Replacements in a minibinder designed against AP complex subunit sigma

The target is AP complex subunit sigma, with this sequence: MIKEILIFNNHGKPRLSKFYQPYSEDTQQEIIRETFHLVSKRDENVCNFLEGGLLIGGFDNKLIYRHYTTLYFVFCVDSSESELGILDLIQVFVETLDKCFENVCELDLIFHVDKVHSILAEIVMGGMVLETNMNEIVTQIDAQNKLEKSEV

The binder starts from this sequence: GLERAYRKFRKVEKKFDSALQEEIRKVRKMGKKKGKKKAKEIKKLFSEFMHIFYNLVEDYLRDEDSFEEILEELEDLLEEFARRIRRVAQ

Predicted starting complex, target first:
């Protein structure tokens, strides 16, 4: 199960936060701060995941992340999720964003975070992975975009 | 409105990216050691200038009447960035 998905810039500013657990706002902010602290300390040459040790959400949780120039994409998951599977899922998510925004940048997350949440919802729902095939994800996003235009 | 500001700000942001890539290409021609050092310095400047860029975007989000002023400041920031990275690449 995916517990939360976080996107940070290089300075720790959250640009997206999605929690699949019913945390208070104070708990969410503590998770955000602790998560950036943990991923930003890692050497770029080290493996892109952390195992155990998050006090919030329990001992079995893992942080799995990728750093893309100016943005960290971080998935917090339980032990039921494959580390390599989540790394691939992060890659699929970022490539999907790159298609939708013609090379995604931080500005896209600032102005169109609702679109980013809609894209994420095609991939992950209720902490469960719905789709991992990028062509299917893009097809669903394109269908959603056409439906929204016809309703206007 | 917000969509026009987004498009204008994004256009300026893409010019930062283009300026960065042009100067990185130039310094890579200077040999592996010297080029790598200069590229690292240019990337550090990019990170610093993009931090200022996004702070200005946040200022716009707090006061949308500031659009024209913020856009002018972003374009001035781009000119300063371009000047600074060209000096590194000399």
């Amino acid at each position: 199960m995916i517990k939360e998905i976080l996107i940070f810039n290089n300075h720790g500013k959250p640009r997206l936060s999605k929690f699949y657990q019913p945390y208070s706002e104070d708990t969410q902010q503590e998770i955000i701060r602790e998560t950036f602290h943990l991923v930003s300390k890692r050497d770029e040459n080290v493996c892109n995941f952390l195992e155990g040790g998050l006090l919030i959400g329990g001992f079995d949780n893992k942080l799995i992340y990728r750093h893309y120039t100016t943005l960290y994409f971080v998935f917090c998951v339980d032990s039921s999720e494959s580390e390599l599977g989540i790394l691939d899922l992060i890659q699929v998510f970022v490539e999907t964003l790159d298609k939708c925004f013609e090379n995604v940048c931080e500005l896209d997350l600032i102005f169109h975070v609702d679109k980013v949440h809609s894209i994420l919802a095609e991939i992950v729902m209720g902490g469960m992975v719905l789709e991992t095939n990028m062509n299917e994800i893009v097809t669903q996003i394109d269908a959603q975009n056409k439906l929204e235009k016809s309703e206007v | 409105g917000l969509e026009r500001a987004y498009r204008k700000f994004r256009k300026v942001e893409k010019k930062f990216d283009s300026a960065l890539q042009e100067e990185i290409r130039k310094v890579r021609k200077m040999g592996k050691k010297k080029g790598k050092k200069k590229a690292k310095e240019i990337k550090k400047l990019f990170s610093e200038f993009m931090h200022i860029f996004y702070n200005l975007v946040e200022d716009y989000l707090r006061d949308e009447d500031s659009f024209e002023e913020i856009l002018e400041e972003l374009e001035d920031l781009l000119e300063e960035f371009a000047r600074r990275i060209r000096r590194v690449a000399q």

All structures and binding effects here are computed rather than measured, so they may be mistaken.

In round 1, introduce p.Glu3Asp and p.Tyr54Phe and what you get is a large decline in predicted binding. In the starting design, Glu3 on the binder's first helix hydrogen-bonds to target His112, while Tyr54 on the second helix lies against target Glu106, Leu107 and Ile110. The variant cannot be placed reliably on the target, so there are no new contacts to read. Aspartate shortens the reach of the acid and phenylalanine drops the ring hydroxyl; either or both could be responsible. We stay with the starting design.

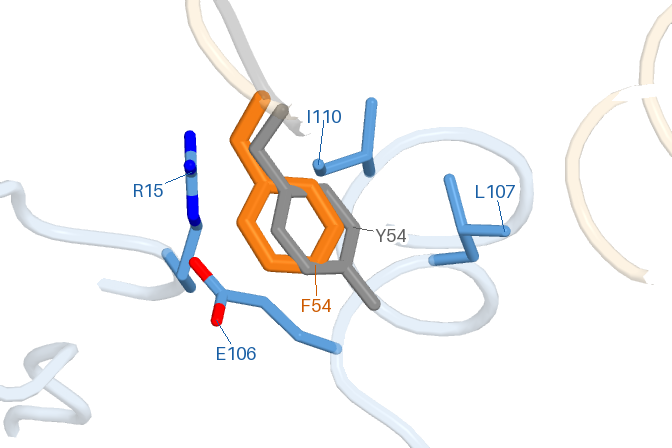
The p.Tyr54Phe site near target Arg15, Glu106, Leu107 and Ile110, with the old side chain gray, the new one orange and the target's residues blue. In every panel, a dashed line is a polar contact in that particular model; the text goes by what most predictions agree on, which may be fewer bonds.

In round 2, p.Glu75Lys renders the binder about as potent as before at binding the target, according to the prediction. The position is on the binder's third helix, where neither glutamate nor lysine keeps up any contact with the target. That probably explains why even a charge reversal goes unnoticed. The replacement is not kept.

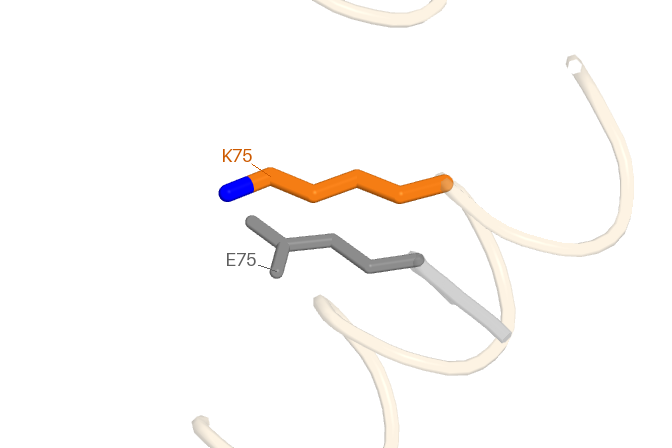
The p.Glu75Lys site, with no target residue close enough to be drawn.

As a result of p.Leu2Ile and p.Phe53Met in round 3, predicted affinity toward the target falls. At the start of the binder's first helix, Leu2 only grazes target Phe111, and isoleucine sits against it more fully. On the second helix, Phe53 brushes target Leu107, whereas methionine has no lasting contact. Binder Tyr60 also loses its hold on target Phe111. The Phe53 ring may help support the binding face, but we cannot separate the two replacements, and both are dropped.

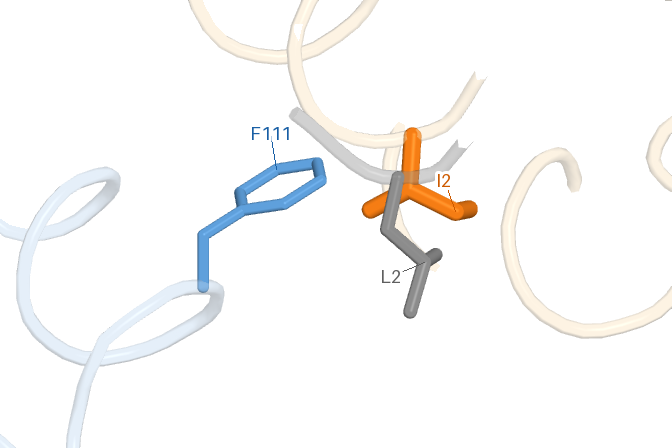
The p.Leu2Ile site beside target Phe111.

Round 4 gives mutant p.Arg10Lys; predicted target binding is roughly preserved. Arg10, on the binder's first helix, hydrogen-bonds to the backbone of target Phe101 and Asn103, leans on Leu107 and forms a salt bridge with Asp108. Lysine keeps those polar interactions and leans on target Cys105 instead. Binder Lys14 trades its backbone bond to target Asn103 for a salt bridge with Glu102, and binder His51 gains a hydrogen bond to target His11. A long, positively charged donor seems to be what this site needs, and either residue supplies one. With no clear gain, arginine stays.

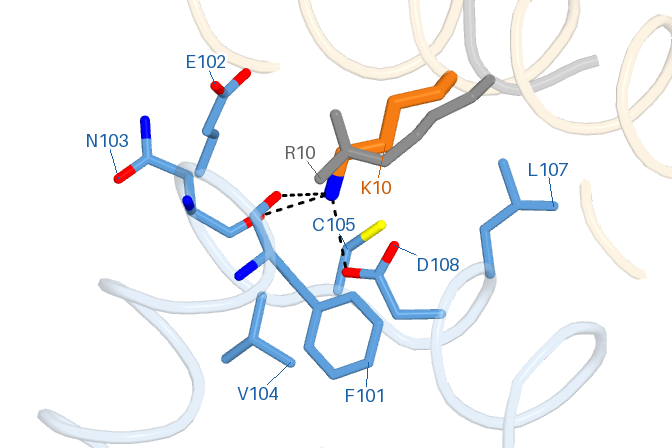
The p.Arg10Lys site among target residues including Phe101, Asn103, Cys105, Leu107 and Asp108.

Introduce p.Tyr6Asn in round 5 and what you get is a steep decline in computed binding. Tyr6, on the binder's first helix, nestles among target Leu107, Asp108, Phe111 and His112 and hydrogen-bonds to Asp108. With asparagine, no trustworthy arrangement of the complex emerges. A small amide can still form hydrogen bonds, but it presumably lacks both the reach and the broad aromatic surface that this spot calls for. Tyrosine is retained.

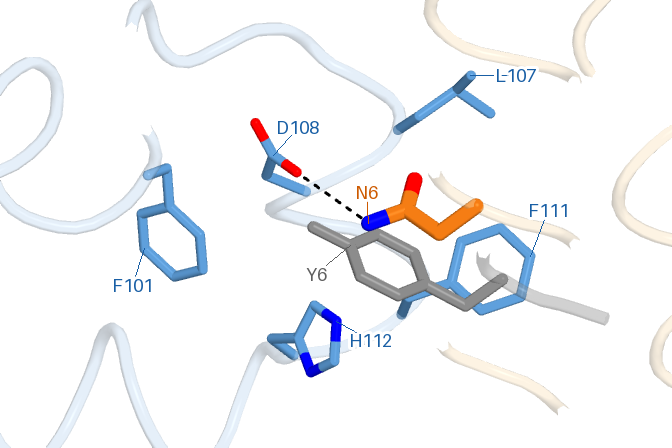
The p.Tyr6Asn site with target Phe101, Leu107, Asp108, Phe111 and His112.

In round 6, p.Glu3Trp with p.Tyr54Pro renders the binder far less potent in the prediction. The replacements remove the acid that bonds to target His112 and the ring that covers target Glu106, Leu107 and Ile110, and the variant's position on the target is left uncertain. Proline has no backbone amide hydrogen and tends to kink a helix, which makes it a natural suspect, but the bulky tryptophan could contribute too. Neither goes forward.

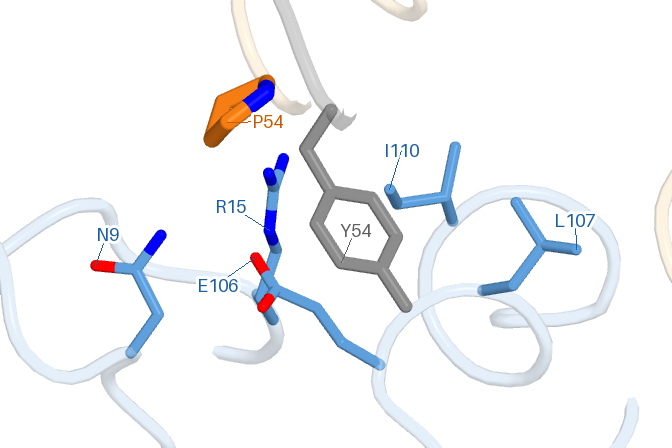
The p.Tyr54Pro variant laid onto the earlier design's pose, near target Arg15, Glu106, Leu107 and Ile110.

As a result of p.Arg10Ile and p.Tyr54Leu in round 7, a great deal of predicted affinity is lost. Again there is no dependable model of the complex. Isoleucine cannot reproduce the bonds from binder Arg10 to the target backbone and Asp108, and leucine offers target Leu107 and Ile110 a smaller surface than tyrosine does. Both are plausible costs, though their shares are unknown. The starting design is still the best design so far.

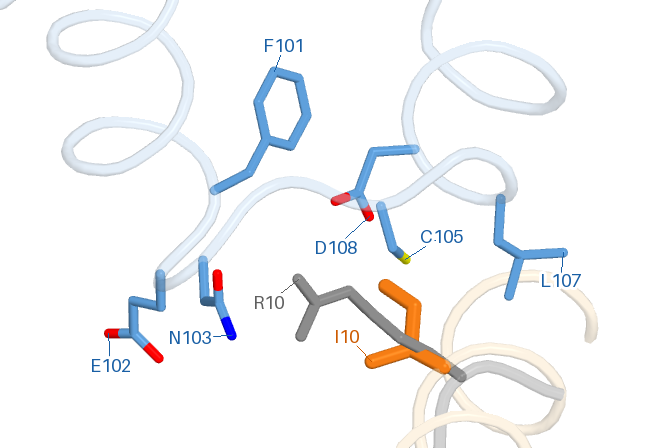
The p.Arg10Ile variant laid onto the earlier design's pose, near target Phe101, Asn103, Leu107 and Asp108.

Round 8 gives mutant p.Tyr54Arg; modelled target binding is greatly diminished. Arginine stays against target Glu106 and adds a salt bridge to it, but it gives up the tyrosine's contacts with Leu107 and Ile110. Binder Phe9 also comes away from target Leu107. The likely lesson is that an exposed charge pair, which competes with water, is poor compensation for uncovering a hydrophobic patch. The replacement is discarded.

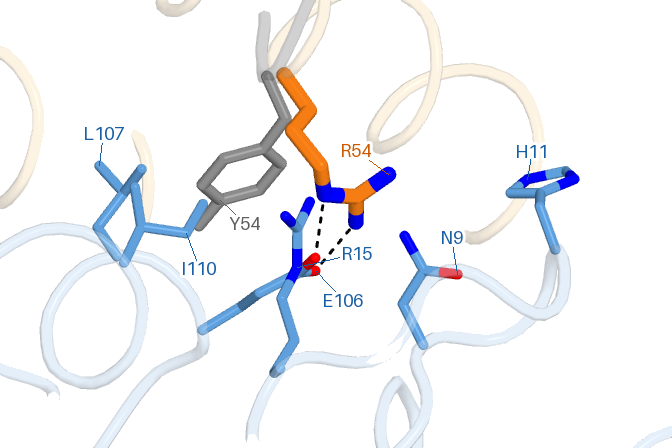
The p.Tyr54Arg site with target residues including Arg15, Glu106, Leu107 and Ile110.

Introduce p.Leu2Arg in round 9 and what you get is an improvement in predicted binding. Where the binder's leucine only skims target Phe111, arginine rests properly against it. Its long aliphatic stem and flat guanidinium group both suit an aromatic neighbor, and its charge can stay solvated at the edge of the interface. Isoleucine also reached this ring, in a pair that fared worse, so contact alone is no guarantee. This variant becomes the best design so far, and later rounds carry Arg2.

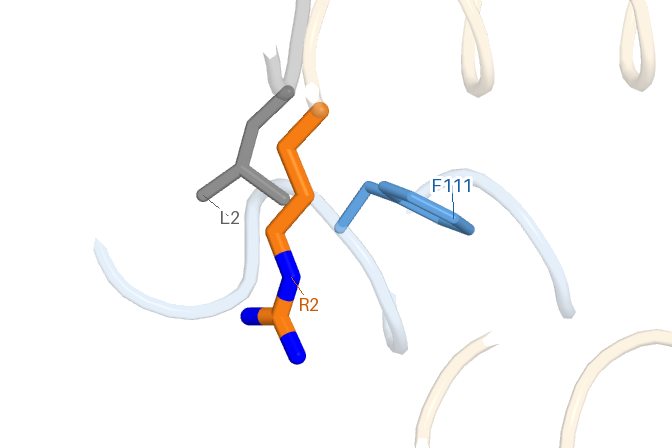
The p.Leu2Arg site beside target Phe111.

In round 10, p.His51Ser with p.Tyr54Arg is predicted to render the binder much less potent. In the best design so far, His51 on the second helix touches and hydrogen-bonds to target His11, and Tyr54 adds a hydrogen bond to the backbone of target Leu107 to its earlier contacts. Serine scarcely reaches His11, and arginine retains only Glu106. Binder Tyr6, Phe9 and Arg10 all lose target Leu107 as well. Since p.Tyr54Arg was costly alone, this says little about the serine. Both are set aside.

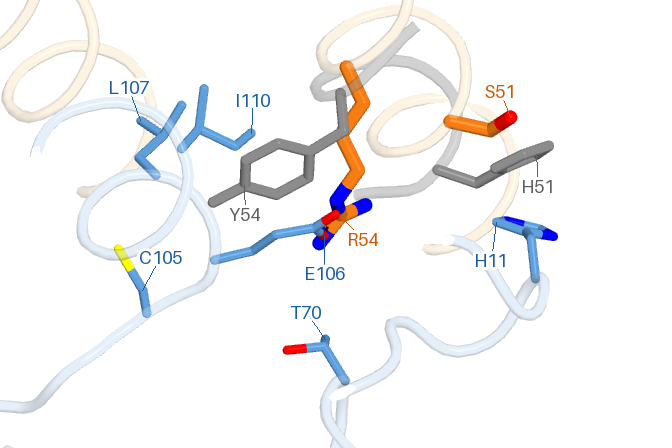
The p.His51Ser and p.Tyr54Arg sites with target residues including His11, Glu106, Leu107 and Ile110.

As a result of p.Tyr54Trp in round 11, computed affinity drops sharply. Tryptophan still covers target Glu106, Leu107 and Ile110, and binder Leu61 picks up Ile110, but the hydrogen bond to the Leu107 backbone is gone. On the first helix, binder Tyr6 and Arg10 part from target Leu107, and Lys14 loses its bond to target Asn103. The larger ring may keep that helix from seating properly. Aromatic character alone apparently does not suffice, and tyrosine stays.

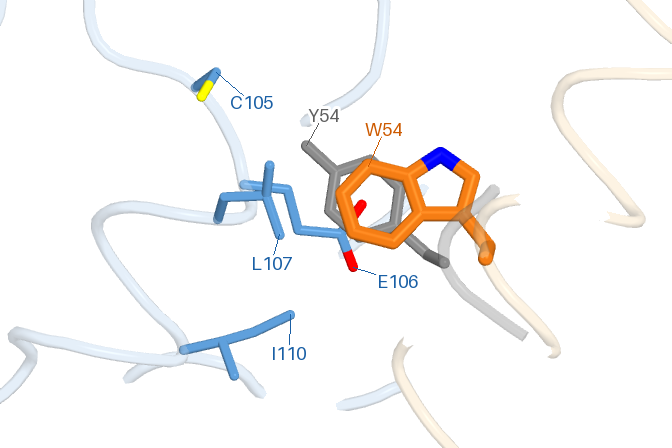
The p.Tyr54Trp site with target Cys105, Glu106, Leu107 and Ile110.

Round 12 gives the double mutant p.Lys14Tyr, p.Tyr54Arg; predicted target binding is severely diminished. Lys14, on the binder's first helix, had donated a hydrogen bond to the backbone of target Asn103, and Tyr54 had held the patch around target Leu107. The variant finds no convincing placement. Arginine at position 54 could account for the decline by itself, so the effect of tyrosine at position 14 remains open. Neither is kept.

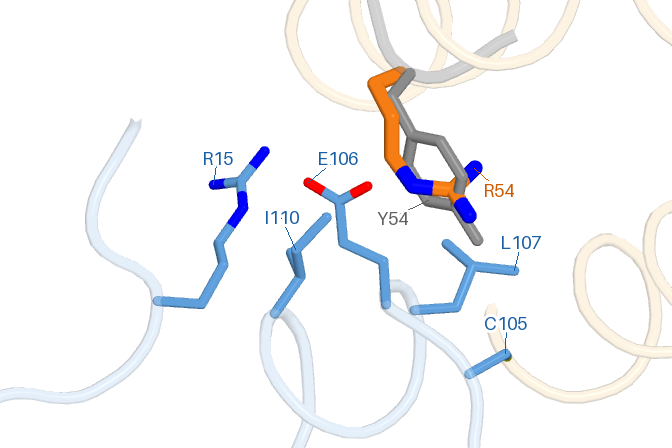
The p.Tyr54Arg site with target Arg15, Cys105, Glu106, Leu107 and Ile110.

Introduce p.Glu3Arg and p.His51Ser in round 13 and what you get is a large decline in expected binding. Binder Arg3 makes no sustained contact where glutamate bonded to target His112, and Ser51 touches target His11 without the histidine's hydrogen bond. Binder Leu61 gains target Ile110, but Lys14 and Tyr54 lose their bonds to the target backbone. The polar contacts with the target's histidines may help hold the helices in register, although we cannot say which replacement matters more. The best design so far is unchanged.

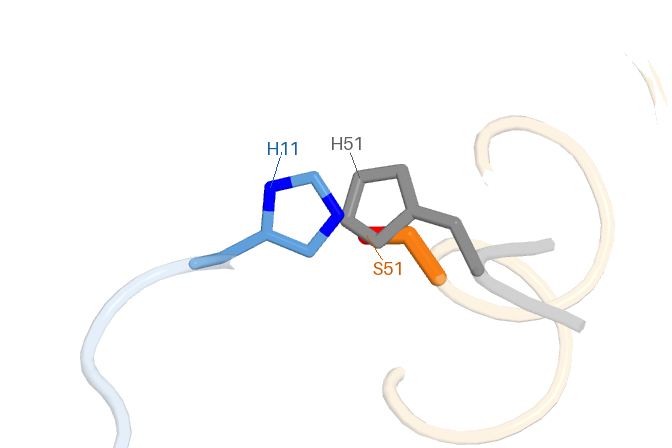
The p.His51Ser site beside target His11.

In round 14, p.Arg10Met renders the binder far less potent by prediction. Here the arginine bonds to the backbone of target Phe101 and Glu102, touches Leu107 and pairs with Asp108. Methionine lies against target Cys105 and Leu107 but makes none of the polar interactions, and the backbone bonds from binder Lys14 and Tyr54 disappear too. Given that lysine was tolerated, charge and hydrogen bonding seem to matter more here than nonpolar contact. Arginine is retained.

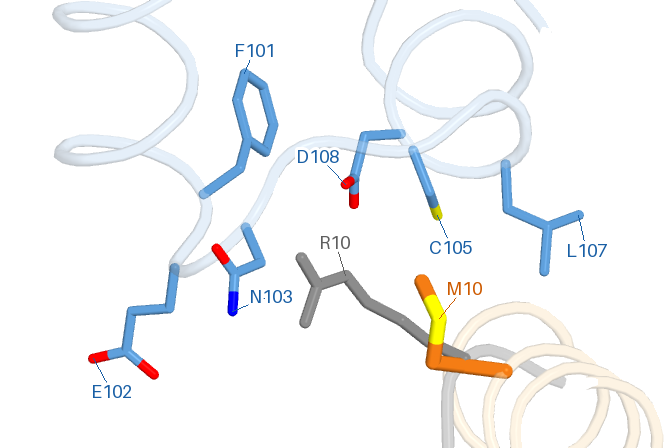
The p.Arg10Met site with target residues including Phe101, Glu102, Cys105, Leu107 and Asp108.

As a result of p.Glu13Ile and p.Asp17Glu in round 15, predicted affinity is gained. The positions lie a turn apart on the binder's first helix. Glu13 rests against target Cys105 while Asp17 has no regular partner; afterwards, both Ile13 and Glu17 just brush Cys105. Binder His51 also loses its close packing with target His11. These contacts do not explain the gain. Glutamate's stronger helix preference over aspartate might help, but neither replacement is tested alone. Both are carried into the new best design so far.

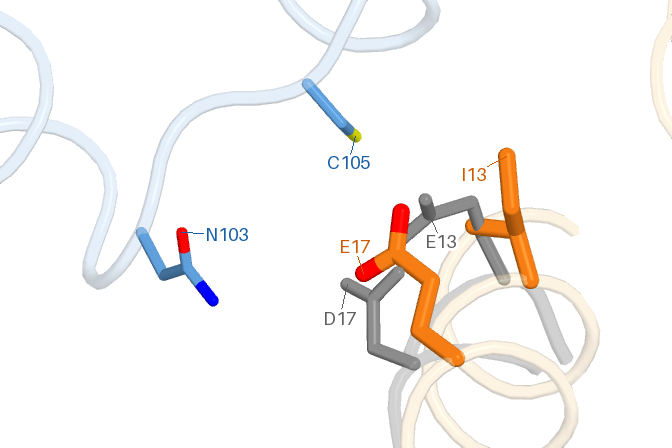
The p.Glu13Ile and p.Asp17Glu sites near target Asn103 and Cys105.

Round 16 gives the double mutant p.Glu23Tyr, p.Lys36Arg; predicted target binding is essentially preserved. Position 23 is on the binder's first helix and position 36 on its second, and neither engages the target before or after, which fits the indifferent result. Binder His51 settles back against target His11 without evident benefit. The pair is not kept.

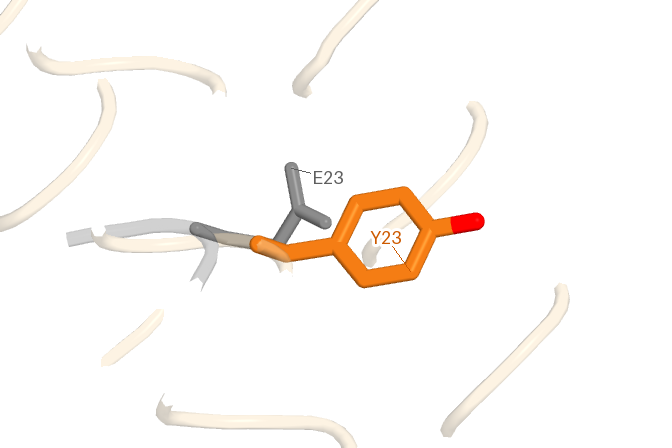
The p.Glu23Tyr site, with no target residue near enough to be drawn.

The best design overall is the one from round 15, carrying p.Leu2Arg, p.Glu13Ile and p.Asp17Glu. It is predicted to bind far better than the starting design, with a confidently modelled interface. Its sequence is: GRERAYRKFRKVIKKFESALQEEIRKVRKMGKKKGKKKAKEIKKLFSEFMHIFYNLVEDYLRDEDSFEEILEELEDLLEEFARRIRRVAQ

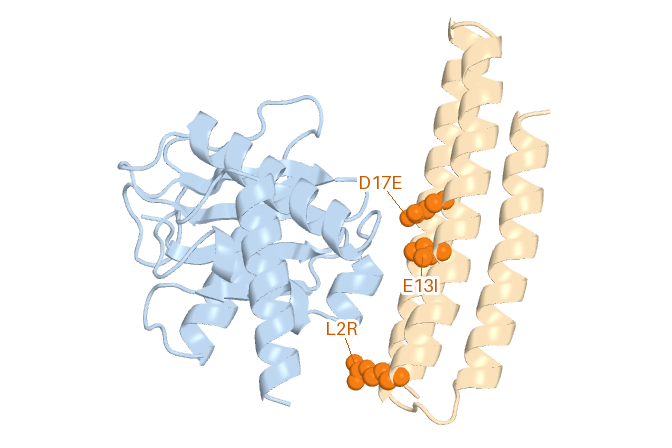
The whole final complex, with the target pale blue, the binder pale orange and the side chains that differ from the start as orange spheres.

What the predictions favor against this target is close-fitting cover for its helical patch of Leu107, Ile110 and Phe111, bordered by polar bonds. Binder positions 6 and 54 favor tyrosine, whose ring covers the patch while it also hydrogen-bonds, to target Asp108 and the Leu107 backbone respectively. Binder Phe9, Val57 and Tyr60 complete the cover, and arginine at position 2 is preferred to leucine beside target Phe111. Position 10 needs a long positive side chain, arginine or lysine, to meet target Asp108 and the backbone of the loop next to Phe101.

Around the edge, the final model pairs binder Glu3 with target His112, Lys14 with the Asn103 backbone, His51 with His11, Glu58 with Arg15 and Phe46 with Thr70, though none of these is tested alone. Binder Ile13 and Glu17 are favored as a pair. The predictions argue against shrinking Tyr6 to asparagine, making position 10 nonpolar, or exchanging Tyr54 even for a larger ring or a new salt bridge, and they show no clear reward for the changes tried at positions 23, 36 and 75, away from the interface.